A phenylalanine sits in a loop of the target, a Rieske domain-containing protein from Actinomycetes. The site around it combines a run of basic side chains, a nonpolar proline and leucine, two histidines and a short strand carrying a tyrosine. The binder is a helical miniprotein of 74 residues.

Target sequence: MSEDEQQKPVRVREVSEDVIAVELPGGTVLTDAVCPHRKGRLRFGYVDADRMRITCPLHHSTFSLENGRRLAGPVCDALRIHEQGTPG

Starting binder sequence: SLAARIIRVLERLIALSSGSARETAKVIKRSVQQASEKGQRELFRYLKKNPEELEKTFGKFPKEFEELMKLLAQ

All structures and binding outcomes here are computed predictions, and none has been measured in an experiment.

That phenylalanine, target F44, meets E42, L43 and Y46 on binder helix 3, which continues toward target L58, H59 and R38. Binder helix 2 runs from target H60, past P57, to target Y46 and V47. Both chains have a Y46. Substitutions always refer to the binder, and each design is compared with the parent sequence, the best one so far.

## Design 1: E23Y, R30W, G39I

With E23Y, R30W and G39I together, predicted binding is sharply reduced. In the parent, E23 and R30 on helix 2 rest against target H60 and Y46 respectively, while G39 on helix 3 only grazes target F44. The variant cannot be placed on the target with confidence. Three larger side chains may crowd the interface, but their effects cannot be separated. The parent sequence stays.

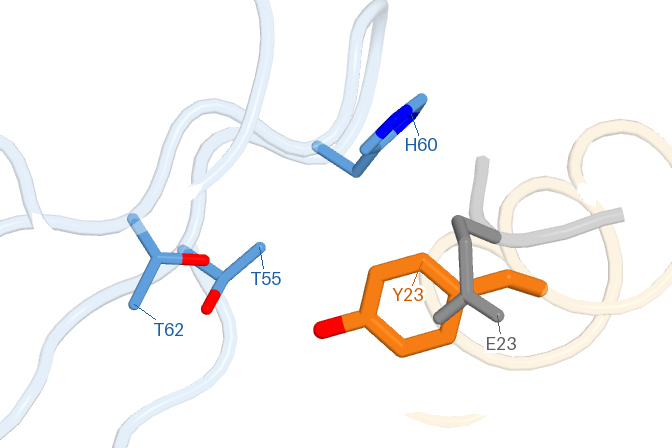
E23Y near target T55, H60 and T62, with the old side chain in gray, the new one in orange and target residues in blue. Each close-up shows one of several predicted models, with close polar atoms joined by dashes; a bond that most other predictions lack is treated as absent in the text.

## Design 2: N50E

N50E, on helix 3, is predicted to boost binding. The asparagine has no lasting contact with the target, whereas the glutamate lies against target L58. Binder E53 meanwhile stops packing against target H59. The longer side chain probably reaches the leucine more easily, and its negative charge may suit the basic loop nearby. N50E is carried forward.

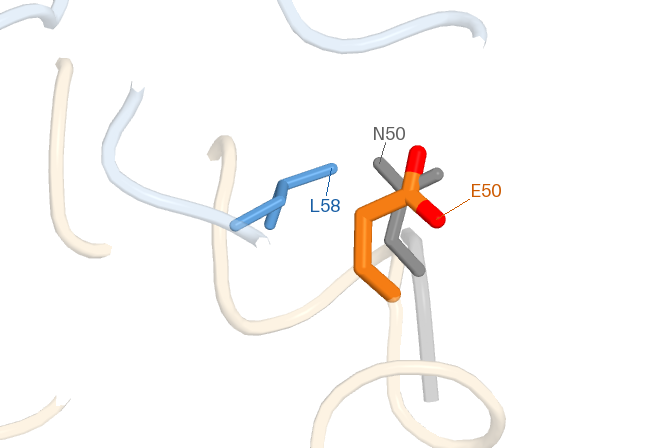
N50E beside target L58.

## Design 3: K56E

K56E reverses a charge farther along helix 3, and predicted affinity increases. The lysine holds a positive charge close to target R38, and the glutamate replaces that pairing with a salt bridge. Binder E53 also picks up packing against target L58, a contact that varies between models. Either relief of repulsion or the new attraction could account for the gain. K56E joins N50E in the parent sequence.

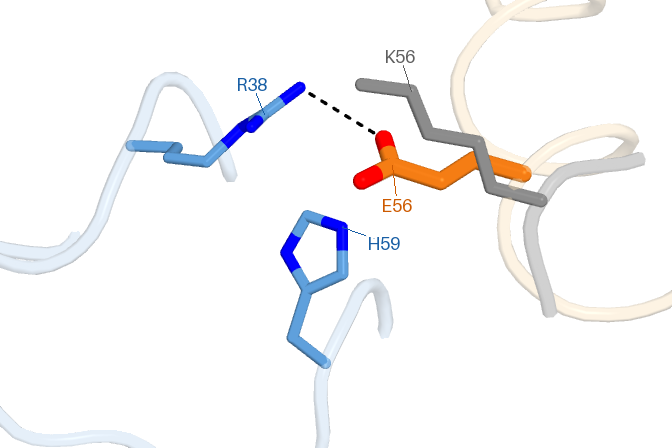
K56E with target R38 and H59.

## Design 4: A35L, E42A, E53D

Combining A35L, E42A and E53D is expected to hurt binding badly. Binder A35, in the loop between helices 2 and 3, has no regular partner. E42 forms a salt bridge with target R43 and leans on F44, while E53 pairs with target R38, touches L58 and hydrogen-bonds to H59.

No reliable complex emerges for the variant. Shortening two interface side chains at once could loosen helix 3, though the larger loop residue may also contribute. None of the three is kept.

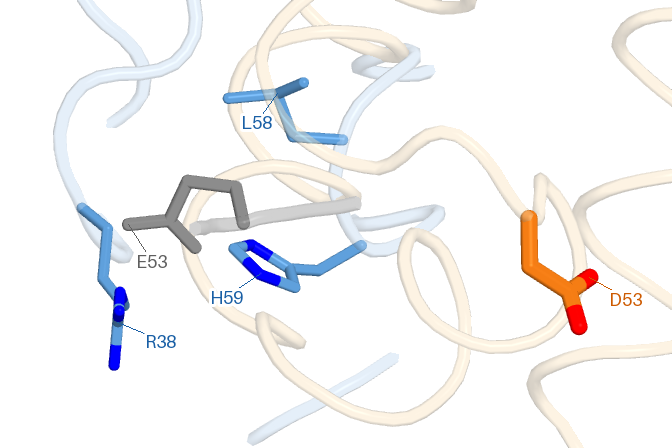
E53D with target R38, L58 and H59, the variant overlaid on the parent's pose.

## Design 5: E56Q

E56Q leaves predicted binding essentially unchanged. The neutral glutamine gives up the salt bridge to target R38 and only brushes R38 and H59. Since this costs so little, the benefit of K56E probably comes mostly from removing the lysine's positive charge. The parent sequence retains E56.

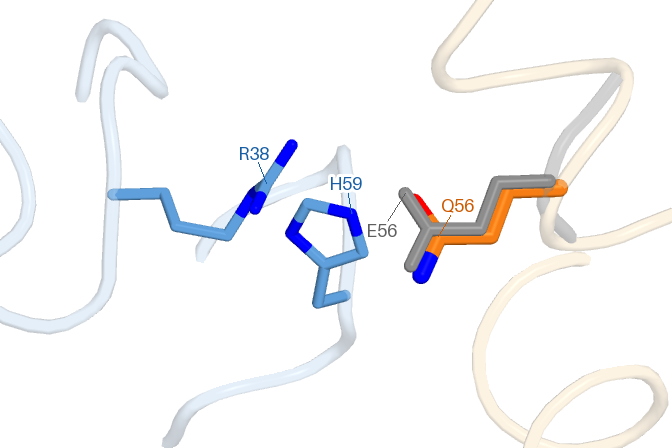
E56Q alongside target R38 and H59.

## Design 6: Q34M

Predicted affinity decreases steeply with Q34M, at the end of helix 2. The glutamine lies against target V10 and Y46 and hydrogen-bonds to the backbone of V47. Methionine makes only glancing contact with target Y46, and binder S31 loses its hydrogen bond to that residue's backbone. Methionine is similar in length but has no amide, so this position appears to need a polar group that can engage the target strand. Q34 stays.

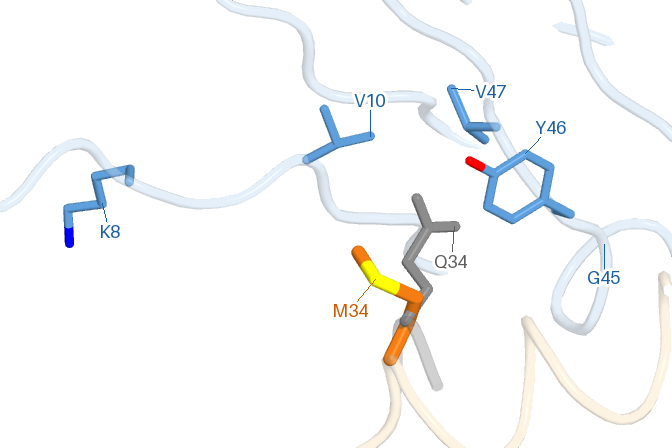
Q34M among target K8, V10, G45, Y46 and V47.

## Design 7: S36E

S36E, in the loop after helix 2, is predicted to diminish binding greatly. Neither serine nor glutamate holds a contact with the target, so the changes lie elsewhere. Binder I28 leaves target P57, and binder S31 and Q34 lose their hydrogen bonds to the backbone of target Y46 and V47. In exchange, binder K38 bonds to the backbone of target V10, and E50 gains packing against target L58.

The substitution may alter the loop and shift helix 2, but no direct contact explains the result. It is dropped.

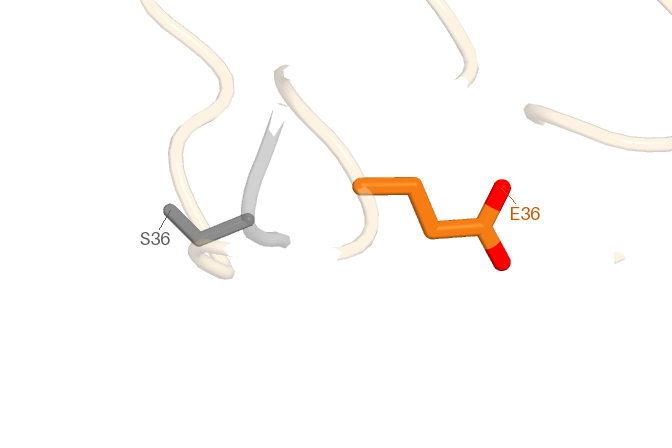
S36E with the parent binder overlaid on the new pose and no target residue near enough to draw.

## Design 8: T24W, I28L, K38Y

When T24W, I28L and K38Y are made together, predicted binding is much reduced. On the parent's helix 2, T24 skims target P57, L58, H59 and H60, and I28 sits against P57. Binder K38, on helix 3, has no persistent contact. The variant's placement is too uncertain to read. Tryptophan may be too large for the space beside the target loop, although this design cannot single it out. The parent sequence stands.

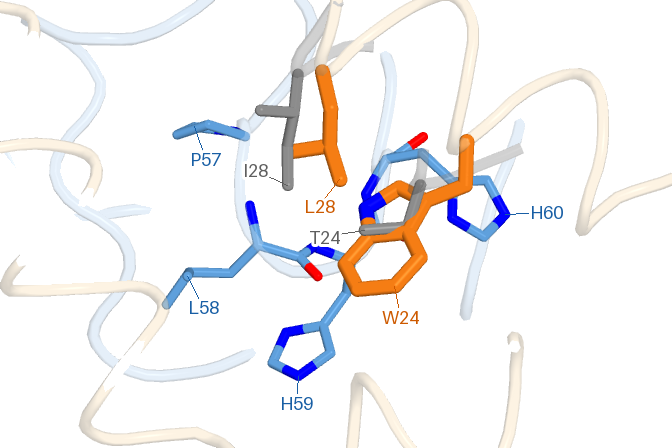
T24W and I28L facing target P57, L58, H59 and H60.

## Design 9: T24K

T24K on its own produces a large decrease in predicted affinity. Where threonine lightly touches the target loop, lysine packs against target L58 and hydrogen-bonds to its backbone. However, binder S20 loses its hydrogen bond to target H60, and binder E53 loses its packing against L58. The long side chain seems to make its contacts at the expense of others, and it also adds positive charge against a basic site. T24 is retained.

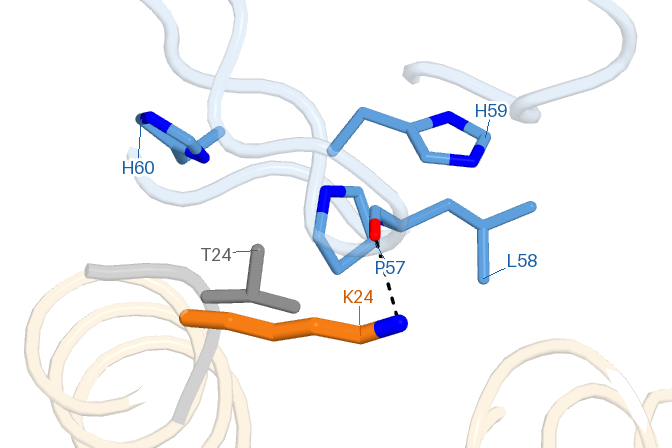
T24K beside target P57, L58, H59 and H60.

## Design 10: E53R

E53R, on helix 3, is expected to hurt binding. The glutamate has a salt bridge to target R38, a hydrogen bond to H59 and contact with L58. Arginine still touches L58, and it packs against R38 and bonds to its backbone, but the H59 bond is gone and two positive charges now sit together. As with lysine at binder position 56, repulsion from target R38 is a likely cost. The parent sequence keeps E53.

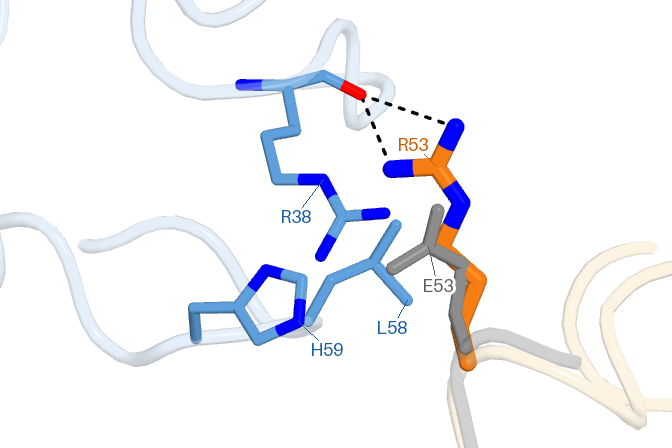
E53R with target R38, L58 and H59.

## Design 11: Y46M

Predicted binding is reduced by Y46M on helix 3. The binder's tyrosine lies across target R41, F44 and L58 and hydrogen-bonds to the R41 backbone. Methionine preserves the packing against R41 and F44 but loses both L58 and the hydrogen bond. Either loss could matter, and added contact between binder E53 and target H59 does not appear to compensate. The tyrosine stays.

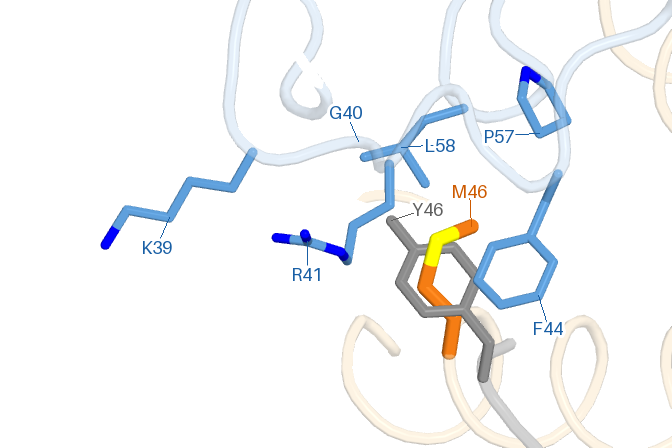
Binder Y46M among target K39, G40, R41, F44, P57 and L58.

## Design 12: S31A, P51R, K70R

With S31A, P51R and K70R together, predicted binding is greatly improved. On helix 2, S31 hydrogen-bonds to the backbone of target F44 and Y46, whereas alanine just grazes target F44, G45 and Y46. Binder positions 51, on helix 3, and 70, on helix 4, have no stable target contact before or after. Binder E50 gains packing against target L58, and E53 against H59.

Replacing a proline may regularize helix 3 and seat those neighbouring glutamates better, and alanine also favors a helix more than serine does. Both explanations are inferences, since no substitution is tested alone. All three enter the parent sequence.

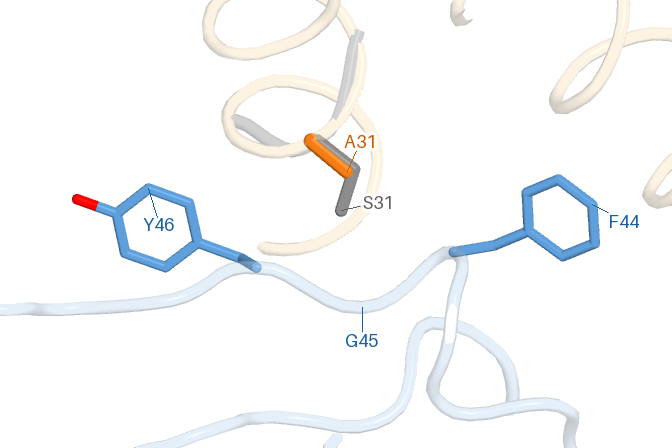
S31A next to target F44, G45 and Y46.

## Design 13: R30K, L43K, T57H

The set R30K, L43K and T57H is predicted to diminish binding severely. Binder position 30 still rests on target Y46, and position 43 on target F44. At binder position 57, on helix 3, slight contact with target L58 and H59 gives way to a hydrogen bond to the L58 backbone. Elsewhere, binder E42 no longer packs against F44, nor E53 against H59.

L43K is a plausible cause, since it puts a positive charge on a nonpolar ring near target R43, but the other two cannot be excluded. The set is discarded.

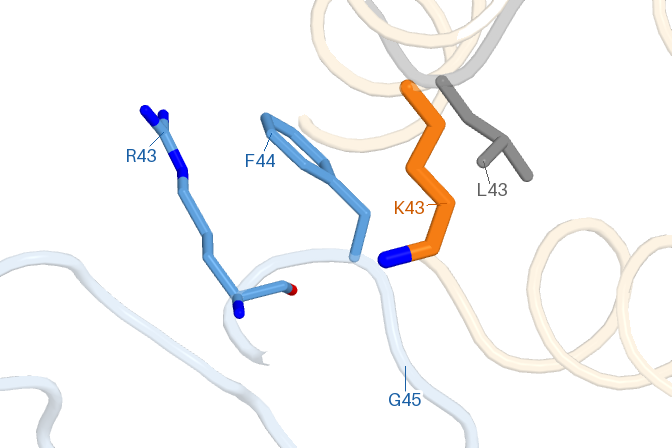
L43K near target R43, F44 and G45.

## Design 14: Y46F

Y46F removes the binder tyrosine's hydroxyl, and predicted affinity decreases. The ring still covers target R41, F44 and L58 and now meets G40, but the hydrogen bond to the R41 backbone is lost. Binder V27 gains contact with target P57, and E50 forms a salt bridge with target K39. Both phenylalanine and methionine lack the backbone bond and both fall short, which suggests that the hydroxyl matters. The parent sequence keeps its tyrosine.

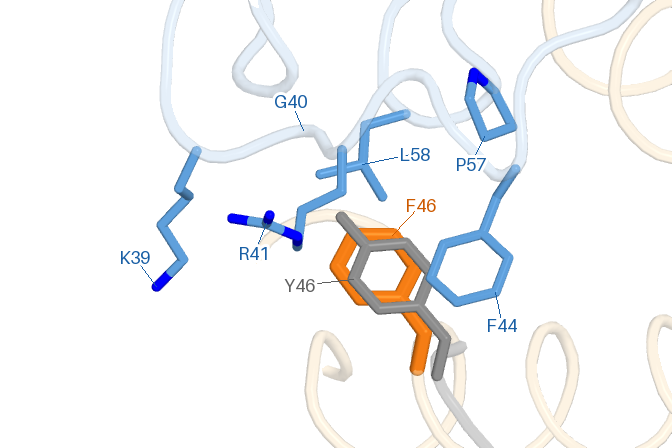
Binder Y46F among target K39, G40, R41, F44, P57 and L58.

## Design 15: E53D

With E53D alone, predicted binding is about the same. The shorter aspartate loses the salt bridge to target R38 but keeps the packing against L58 and H59 and the hydrogen bond to H59. That bridge therefore seems dispensable here. The result also points toward A35L, E42A or the combination as the trouble in design 4, although the parent has changed since then. E53 remains in place.

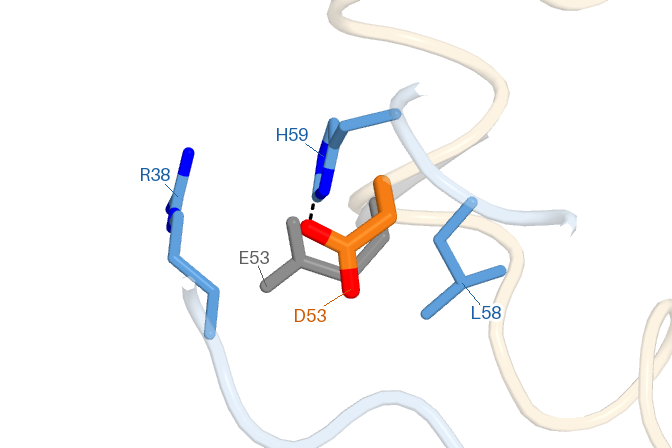
E53D beside target R38, L58 and H59.

## Design 16: T24K

T24K, now made in the parent that carries S31A, P51R and K70R, is again expected to hurt binding greatly. Lysine replaces threonine's light touch with packing and a backbone hydrogen bond at target L58. Once more, binder S20 loses its bond to target H60 and binder E53 comes off L58. The same pattern in two backgrounds suggests a local mismatch, and the substitution is not kept.

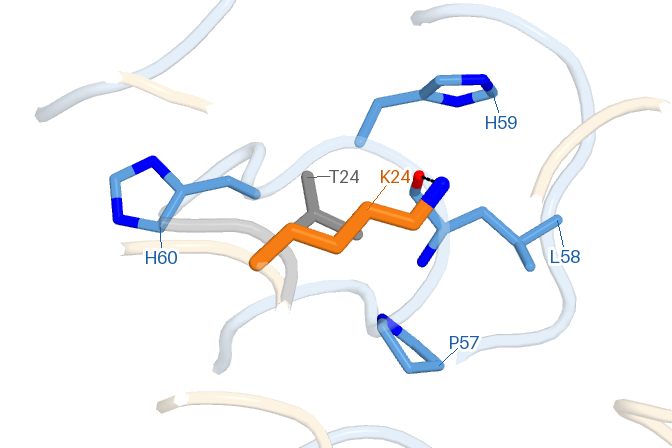
T24K with target P57, L58, H59 and H60.

## The best design and what the predictions favor

Design 12 ranks highest, with predicted binding far above that of the start. It carries S31A, N50E, P51R, K56E and K70R.

Final binder sequence: SLAARIIRVLERLIALSSGSARETAKVIKRAVQQASEKGQRELFRYLKKEREELEETFGKFPKEFEELMRLLAQ

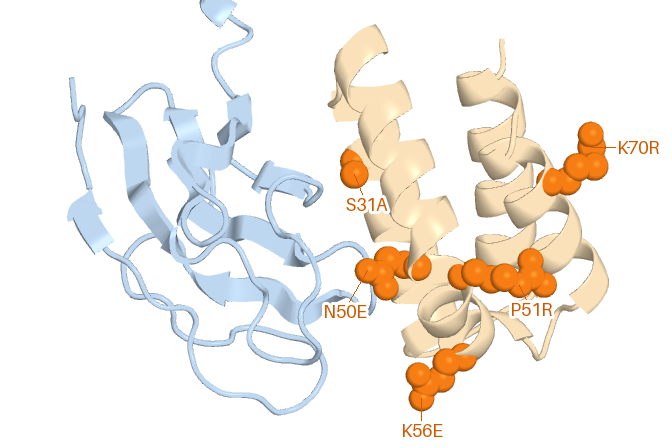
The whole final complex, with the target in pale blue, the binder in pale orange and side chains that differ from the start as orange spheres.

On binder helix 3, the predictions favor a tyrosine at 46, whose ring covers target R41, F44 and L58 while its hydroxyl reaches the backbone. Binder E42 and L43 complete the packing around F44, with E42 also pairing with target R43, though neither is varied alone. Glutamate is preferred to asparagine at 50, beside target L58. Near target R38, avoiding positive charge seems more important than any single salt bridge: glutamate or aspartate serves at 53, and glutamate or glutamine at 56.

On binder helix 2, the predictions favor a glutamine at 34 to bond with the backbone of target V47, and a small residue such as threonine at 24. Binder S20, E23, V27, I28 and R30 supply the remaining contacts with target H60, T55, P57 and Y46. Alanine at 31 and arginines at 51 and 70 are supported only as a group.

The modelled site disfavors positive side chains at binder positions 24, 53 and 56, glutamate at loop position 36, and replacements at 34 or 46 that give up hydrogen bonds to the target backbone.